# A helical minibinder against a pterin pyrophosphokinase

A surface that mixes small nonpolar side chains with charged ones poses a double problem. A binder must come close enough to cover the nonpolar patches, while leaving each nearby charge and backbone polar group either a partner or access to water. Such a surface is found on our target, 2-amino-4-hydroxy-6-hydroxymethyldihydropteridine pyrophosphokinase from Planctomycetota, and the starting design is a 74-residue minibinder.

Target sequence: MADAYVGLGSNVGDRAALLRRAIGLLARSQGVEVAAVSAFIETEPVGGPAGQPMYLNAVVHLRVAISPHELLDRLLGIEAELGRVRGERWGPRTIDLDLLLYDSLVLRTASLTLPHPRMHERRFVLGPLAEIAPQAVHPTTGRTVAELLSELRG

Starting binder sequence: MKARERIDDLLGEIFGAQGEYAQRLKKLLEELGVPEEEARRLLERFNETMEEAFRRISAIGKRIIALIEERERQ

Structure prediction before any mutation:
């Protein structure tokens, strides 16, 4: 089993229900076990159009028997399922599931970069991740999640 | 709404509550003046217990889904 960490975010519709449904889908996925779930936090949108609704963010710790690319495919499938329906009802990007870490793997392929390239700059990732895995190591910086969070300027 | 979706929602509600309750427990321990090291150990036990429970609850959920799928094929 490998340790994987996934960021969840939504700013459209019933955000908490979307995050919960994504967690439920992960929990029954073959080769995937949910080990921990952070609190859901509300954050201000950082980029994109003015007037965006607040995000609801969380991080989950998974224990997985599947490869990083297989896990990514599973995450993309969940995004599609929860964001589907002619696009209009939920719209594009109703929920984002981002693979943050997969053990200590450093990987760059056309479809997947690990560690997630922006996680070390994002309080809305590092905060929830530190709640459940403060000692997890970001392999390219050599810092723990707690250290990265404490070094972040805002 | 399909039975699978109802099970997914229930699992999501159960698992999604962990972070909130961990934060509430931490705050309570601070308000009660529990020494920092003891509070840390108590929170660690809580989170370890939740992980074990999640594994068992997930197995139950997977079993329920399998039974539903078997019935639908018959």
């Amino acid at each position: 089993m490998a340790d994987a960490y996934v960021g969840l975010g939504s700013n459209v519709g019933d955000r908490a229900a979307l995050l919960r449904r994504a967690i439920g889908l992960l929990a029954r996925s073959q080769g995937v076990e949910v080990a921990a779930v952070s609190a859901f936090i509300e954050t201000e949108p950082v980029g994109g159009p003015a007037g965006q609704p607040m995000y609801l963010n969380a991080v989950v710790h998974l224990r997985v028997a599947i490869s990083p690319h297989e896990l990514l495919d599973r995450l993309l499938g969940i995004e599609a399922e929860l964001g589907r329906v002619r696009g209009e009802r939920w719209g594009p990007r109703t929920i984002d599931l981002d693979l943050l870490l997969y053990d200590s793997l450093v990987l760059r392929t056309a479809s997947l970069t690990l560690p997630h390239p922006r996680m070390h700059e994002r309080r809305f990732v590092l905060g929830p991740l530190a709640e459940i895995a403060p000692q997890a190591v970001h392999p390219t910086t050599g810092r723990t999640v707690a250290e990265l969070l404490s070094e972040l300027r805002g | 709404m399909k039975a699978r979706e109802r099970i997914d929602d229930l699992l999501g509600e159960i698992f999604g509550a962990q972070g909130e309750y961990a934060q509430r427990l931490k705050k309570l321990l601070e308000e009660l003046g529990v020494p920092e090291e003891e509070a840390r150990r108590l929170l660690e036990r809580f989170n370890e217990t939740m992980e074990e429970a999640f594994r068992r609850i997930s197995a139950i959920g997977k079993r329920i889904i399998a039974l539903i799928e078997e019935r639908e094929r018959q």

On the target, a helix presents Arg20, Arg21, Ile23, Gly24, Leu25, Ala27 and Arg28. Beside it, a strand runs from Val32 to Val37 and leads into a loop containing Ala39, with Arg63 and Glu131 also bordering the site. The binder meets this surface with its first two helices.

Every structure and every effect on binding described here is computed, not measured. Each candidate carries replacements in the binder and is compared with the reference, the best design up to that point.

1. D8P + L11G. Predicted affinity is far lower, and the starting design remains the reference. In its first helix, Asp8 lies against target Gly24, Leu25 and Arg28 and forms a salt bridge with the arginine, while Leu11 grazes target Gly24 and Ala27. The candidate has no reliable bound structure. Proline lacks the amide hydrogen that a helix needs, and glycine favors flexibility, so the pair may unsettle the helix as well as remove its contacts.

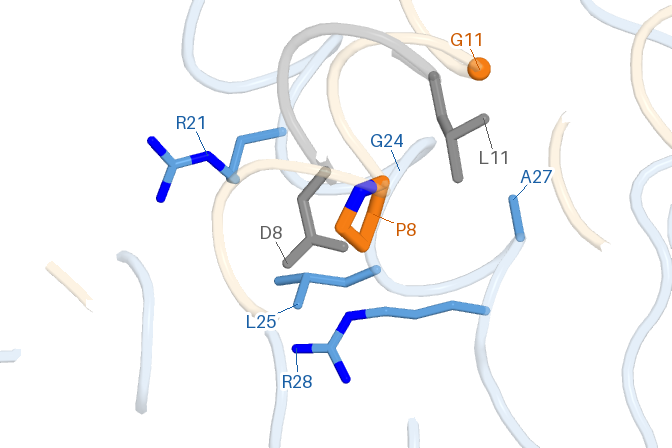
D8P + L11G overlaid on the reference pose near target Gly24, Leu25, Ala27 and Arg28, with old side chains gray, new ones orange and target residues blue. Throughout, dashed lines are the polar contacts of just the one model drawn; the text counts only contacts that most of the models share.

2. G12E + Q18I + I65W. The candidate falls far behind in the prediction, with no convincing placement on the target. In the reference, binder Gly12 skims target Arg20, Ile23 and Gly24, where a glutamate may not fit. Binder Gln18 hydrogen-bonds to the backbone of target Val37, which an isoleucine side chain cannot do. Binder Ile65, in the second helix, rests on target Arg28, and tryptophan is much bulkier. Any of the three could be responsible.

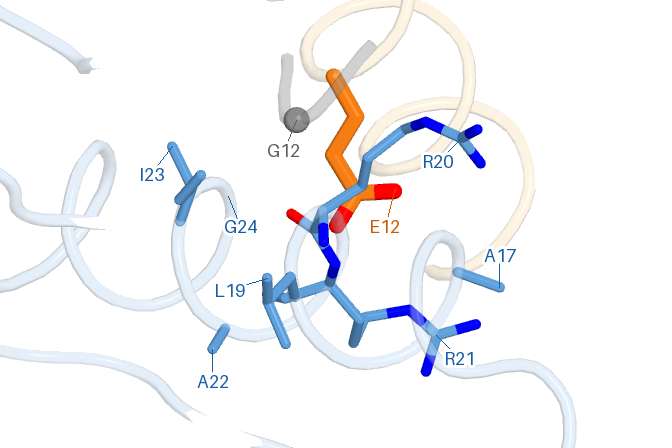
G12E overlaid on the reference pose beside target Arg20, Ile23 and Gly24.

3. L10I + Q18H. Predicted affinity increases, and this candidate becomes the reference. Binder His18 does what glutamine did, lying against target Ala36 and hydrogen-bonding to the Val37 backbone. Position 10 has no consistent target contact with either residue. Elsewhere, binder Leu11 settles onto target Ala27 and binder Ser58 gains a hydrogen bond to that alanine's backbone, while Asp8 loses contact with target Gly24. A small adjustment in seating may explain the gain, which cannot be assigned to either replacement alone.

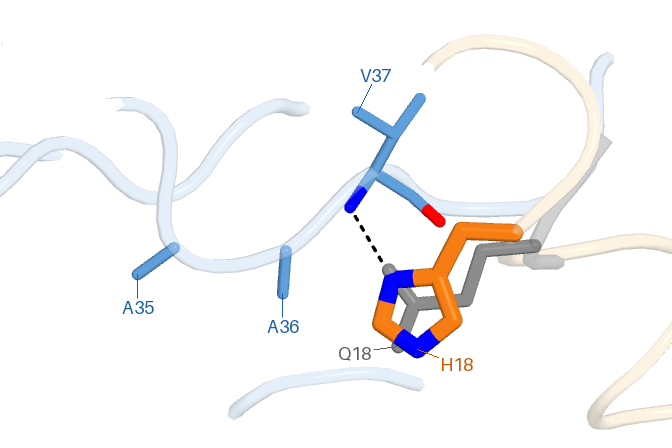
Q18H beside target Ala35, Ala36 and Val37.

4. I7L + F15M + E48R. The modelled interface improves, and all three replacements are carried forward. Binder Phe15 covered target Ile23, Ala27 and Val34, and Met15 retains the last two. Binder Leu7 just reaches target Arg28, whereas isoleucine made no lasting contact, and position 48 makes none before or after. A flexible methionine may adapt well to this nonpolar patch, and leucine generally suits a helix better than isoleucine, but the contacts offer no clear explanation.

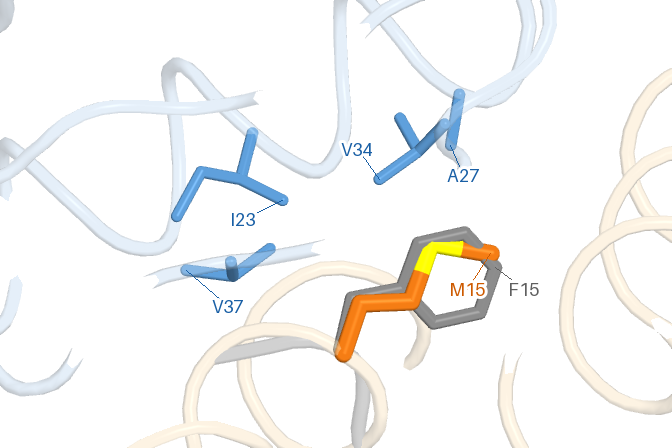
F15M among target Ile23, Ala27, Val34 and Val37.

5. E5K + M15N. Computed binding goes down sharply, and the candidate is set aside without a dependable bound structure. Binder Glu5 only brushes target Arg21, although lysine would bring a like charge toward it. Binder Met15 covers target Ala27 and Val34, whose side chains offer an amide no hydrogen-bonding partner. Since phenylalanine and methionine both occupy this position in well-seated designs, the short, polar asparagine is the likelier cause.

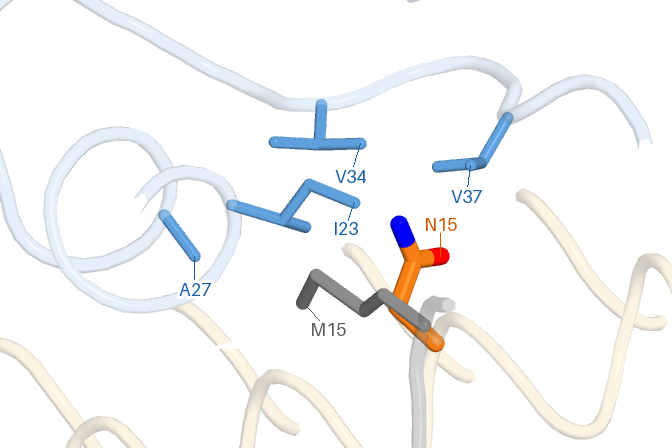
M15N overlaid on the reference pose near target Ile23, Ala27 and Val34.

6. L7Q + Q23A + E51G. The modelled interface deteriorates severely, leaving the binder's position uncertain. Alanine cannot make the side-chain hydrogen bond from binder Gln23 to target Glu131, and glycine removes the side chain that Glu51, in the second helix, lays on target Ala35. Binder Leu7 has little contact with the target, but a polar residue there could disturb the binder's own packing. Several modest losses may be adding together.

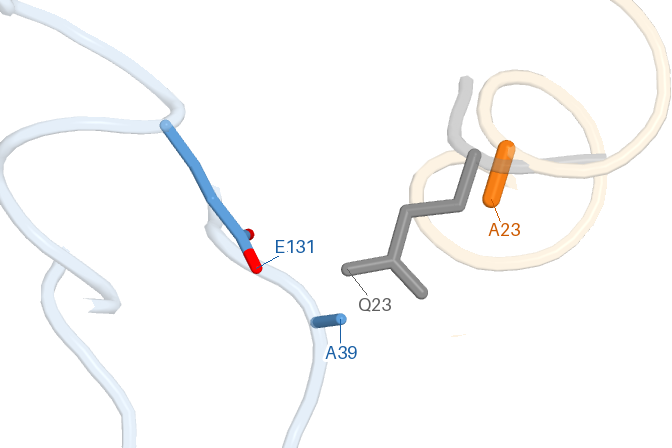
Q23A overlaid on the reference pose beside target Ala39 and Glu131.

7. E51F + R55K. Predicted affinity is much lower, although the candidate still docks. Binder Phe51 spreads over target Val34, Ala35 and Arg63, where glutamate lay only on Ala35, and binder Phe54 gains contact with Val34. However, binder Lys55 stays against target Glu33 without arginine's salt bridge, and Leu11 loses its contact with target Ala27. The large ring may shift the binder on the strand. More nonpolar contact does not guarantee a better prediction.

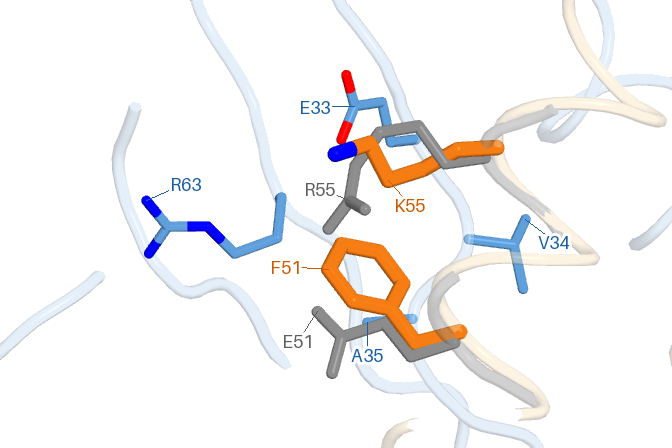
E51F + R55K beside target Glu33, Val34, Ala35 and Arg63.

8. L7D + E51T + I65A. This candidate comes out far behind in the prediction, and no trustworthy complex emerges. Aspartate puts a charge in place of binder Leu7, near target Arg28, and alanine shortens the Ile65 side chain that rests on the same arginine. Threonine has less reach than binder Glu51, which contacts target Ala35. Aspartate and threonine are also relatively poor helix formers, so both fold and fit may suffer.

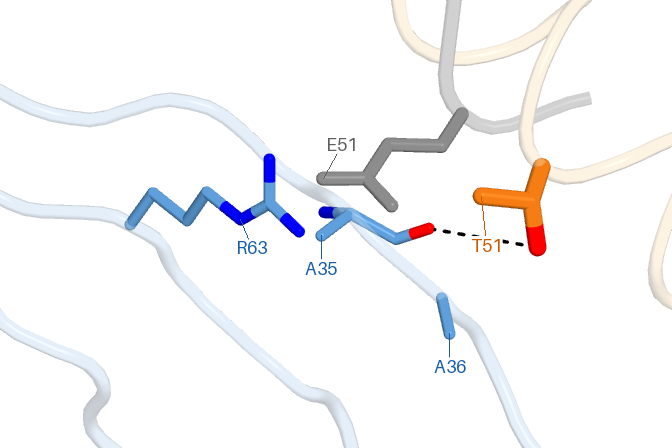
E51T near target Ala35, Ala36 and Arg63.

9. G16D + Q23R + R55M. Predicted affinity decreases steeply, and the binder finds no definite orientation. Binder Gly16 lies just against target Ile23, Val37 and Phe40, a nonpolar setting ill suited to aspartate. Methionine cannot preserve the salt bridge from binder Arg55 to target Glu33. Arginine could in principle replace the hydrogen bond from binder Gln23 to target Glu131 with an ion pair, but any such benefit is hidden in this combination.

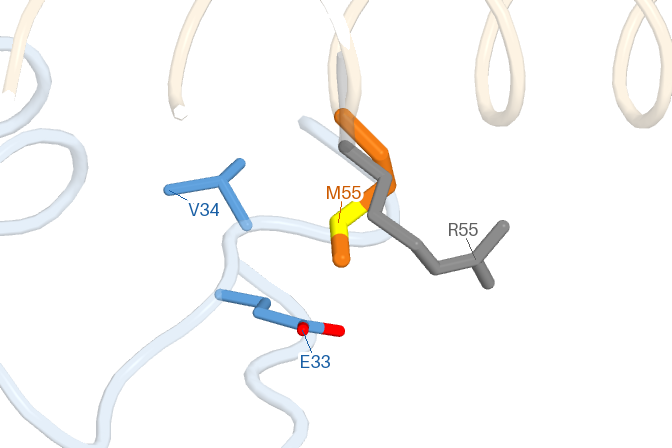
R55M overlaid on the reference pose beside target Glu33 and Val34.

10. D8M + H18W. Computed binding drops a long way, with no credible docked structure. Methionine would relieve the closeness of binder Asp8 to the like charge of target Glu81, but it gives up the salt bridge to target Arg28. Tryptophan can donate a hydrogen bond, yet its double ring may not fit where binder His18 meets target Ala36 and the Val37 backbone. Glutamine and histidine, which both make that bond, are considerably smaller.

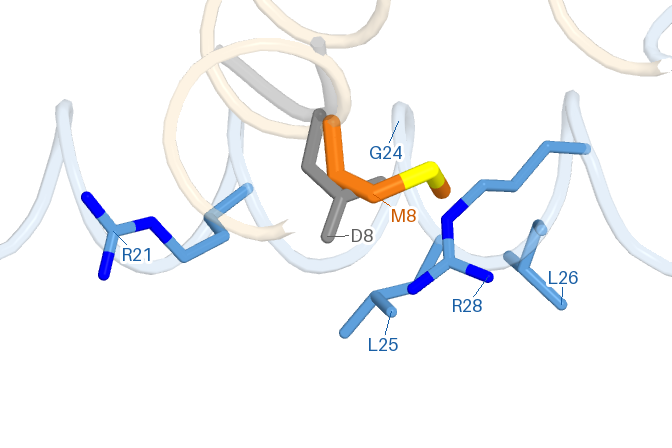
D8M overlaid on the reference pose near target Gly24, Leu25 and Arg28.

11. R4E + G19I. The prediction puts this candidate well behind the reference. Binder Glu4 removes a like-charge pairing with target Arg28 but scarcely contacts it. Binder Ile19 presses on target Ser38, Ala39 and Glu131, and the backbone-to-backbone hydrogen bond from Gly19 to target Val37 disappears. His18 loses its bond to Val37 too, Leu11 leaves target Ala27, and binder Asp9 switches its salt bridge from target Arg21 to Arg20. The added side chain probably props the binder away from the strand.

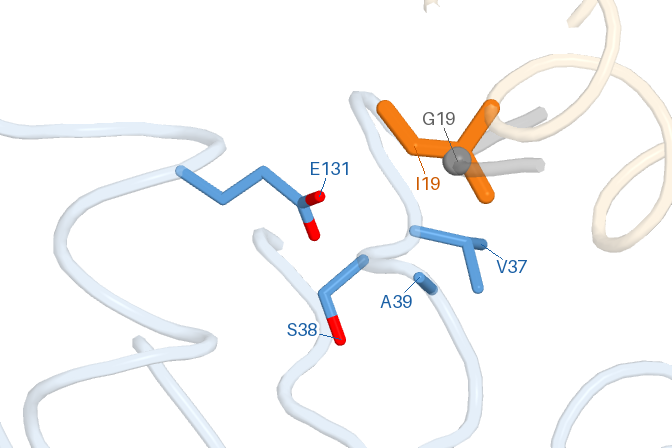
G19I beside target Val37, Ser38, Ala39 and Glu131.

12. L7Q + K62R. Predicted affinity falls heavily, and the bound arrangement is unresolved. Binder Lys62 lies along target Arg28 and Gln30 and hydrogen-bonds to the Val32 backbone. Arginine keeps the charge, but its broad, flat tip may not fit where a compact ammonium group does. Because L7Q also appears in candidate 6, and neither polar substitute for Leu7 has been tested alone, the loss cannot be pinned on position 62.

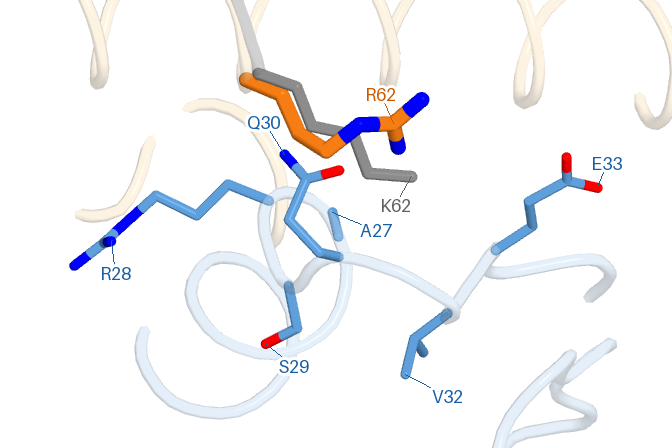
K62R overlaid on the reference pose near target Arg28, Gln30 and Val32.

13. L11F + G12A + S58D. The modelled interface deteriorates greatly, and no reliable complex forms. All three binder positions face the target helix: Leu11 rests on Ala27, Gly12 skims Arg20, Ile23 and Gly24, and Ser58 hydrogen-bonds to the Ala27 backbone. Each replacement adds bulk, and aspartate cannot normally donate a bond to a backbone carbonyl. Crowding is a reasonable inference, and it would also fit the glutamate at position 12 in candidate 2.

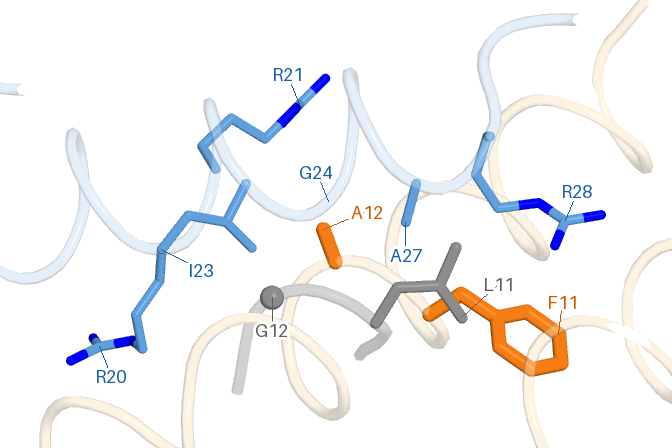
G12A + L11F facing target Arg20, Ile23, Gly24 and Ala27.

14. L11A + E51K. Computed binding goes down by a wide margin, again without a well-defined pose. Alanine probably cannot span the gap from binder position 11 to target Ala27. Lysine reverses the charge of binder Glu51, which sits on target Ala35 close to Arg63, and so invites repulsion. Both smaller and larger substitutes for Leu11 have now accompanied large losses, though always alongside other replacements.

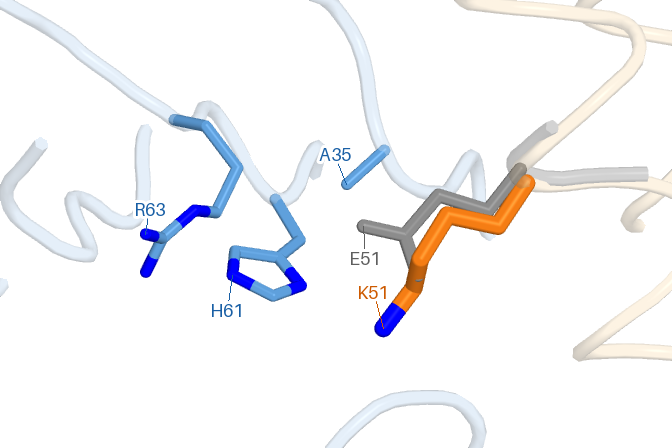
E51K near target Ala35, His61 and Arg63.

15. E20A + S58G. The candidate comes out ahead in the prediction and becomes the new reference. Binder position 20 only grazes target Ala39, before and after. Gly58 gives up serine's hydrogen bond and lightly touches target Ala27, whose backbone now bonds to binder Lys62. Binder Phe54 gains contact with target Val34, while Arg55 loses its salt bridge to target Glu33. Removing the serine side chain may let the second helix settle closer, although E20A could share the credit.

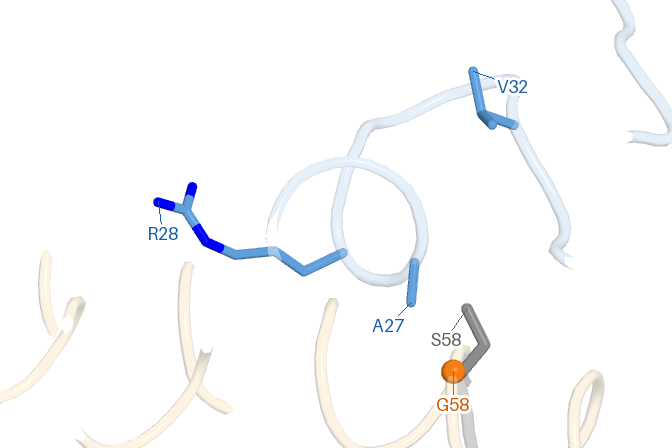
S58G beside target Ala27, Arg28 and Val32.

16. D9S + E13D. Predicted affinity is essentially unchanged, so the reference is kept. Binder Ser9 gives up aspartate's salt bridge to target Arg21 and retains only a glancing contact. Binder Asp13 lies against target Arg20, as glutamate did, and adds a salt bridge to it. One ion pair may compensate for the other, or both may contribute little.

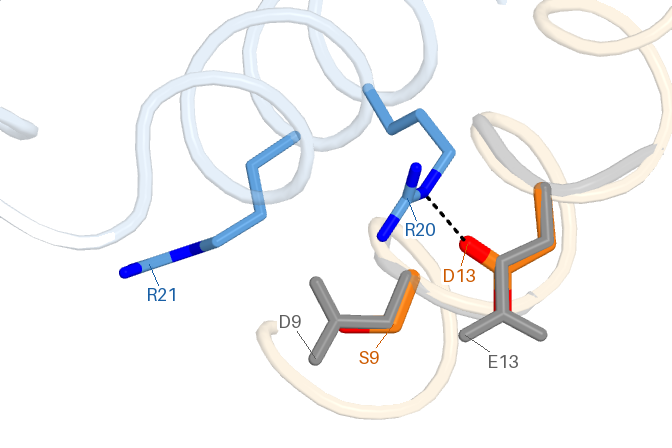
E13D + D9S beside target Arg20 and Arg21.

17. G19E + E51I. Predicted affinity is far lower. Like isoleucine in candidate 11, binder Glu19 meets target Ser38, Ala39 and Glu131 and loses the backbone bond to Val37, here also bringing a like charge toward Glu131. Binder His18 loses its hold on target Ala36 and Val37, and Gln23 its bond to Glu131. Binder Ile51 hardly reaches target Ala35 and lacks the salt bridge that Glu51 makes with Arg63 in this reference. Two very different side chains at position 19 accompany similar disruption, which suggests a lack of space.

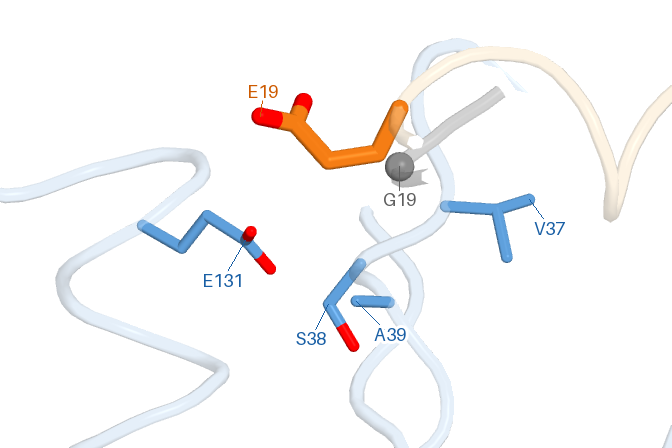
G19E beside target Val37, Ser38, Ala39 and Glu131.

18. D8A + D9K + Q23L. Computed binding goes down steeply, and the binder has no settled position. The replacements remove the groups that pair binder Asp8 with target Arg28, Asp9 with target Arg21, and Gln23 with target Glu131. Serine at position 9 was tolerated alongside E13D, so losing that salt bridge is unlikely to be the whole explanation. A lysine facing Arg21, together with the other two losses, more plausibly accounts for the result.

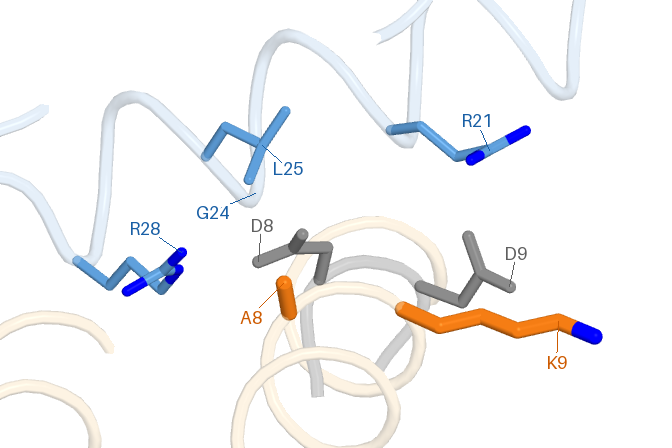
D8A + D9K near target Arg21, Gly24, Leu25 and Arg28.

The best design overall is candidate 15, which carries I7L + L10I + F15M + Q18H + E20A + E48R + S58G. Its predicted affinity is far higher than that of the starting design, and its interface is modelled with confidence.

Final binder sequence: MKARERLDDILGEIMGAHGAYAQRLKKLLEELGVPEEEARRLLERFNRTMEEAFRRIGAIGKRIIALIEERERQ

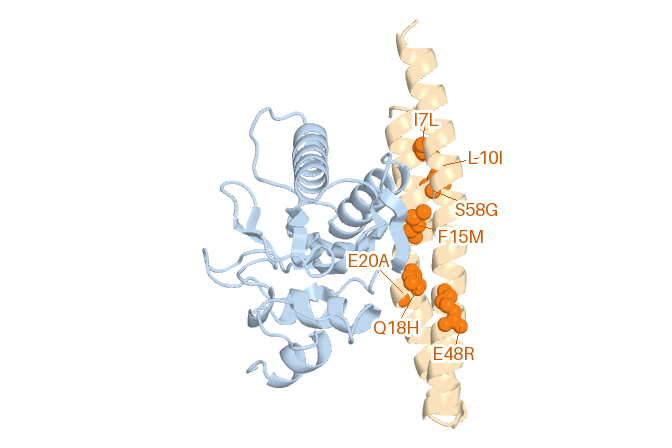
The final complex, with the target pale blue, the binder pale orange and side chains that differ from the start shown as orange spheres.

Because the replacements were tested in groups, the preferences of individual positions remain inferences. At the center of the site, the predictions favor a close nonpolar fit: binder Leu11 on target Ala27, Met15 across target Ile23, Ala27 and Val34, and Phe54 on Val34. They favor glycine at binder positions 12, 16, 19 and 58, where the two proteins approach closely. The case is clearest for Gly19, which hydrogen-bonds to the backbone of target Val37 next to a second bond from a moderately sized polar residue, His18.

Around this center, the predictions favor complementary polar groups. Binder Asp8 pairs with target Arg28, Glu51 with target Arg63, and Gln23 with target Glu131, while Lys62 bonds to the backbone of target Ala27 and Val32. Binder Ile65 covers Arg28, and position 7 nearby appears to suit a nonpolar residue. The acidic pairing with target Arg20 and Arg21 seems more adaptable. The changes to avoid, on this computed evidence, are added bulk at the glycines, a short polar residue at position 15, proline within the first helix, and loss or reversal of the charges facing target Arg28 and Arg63.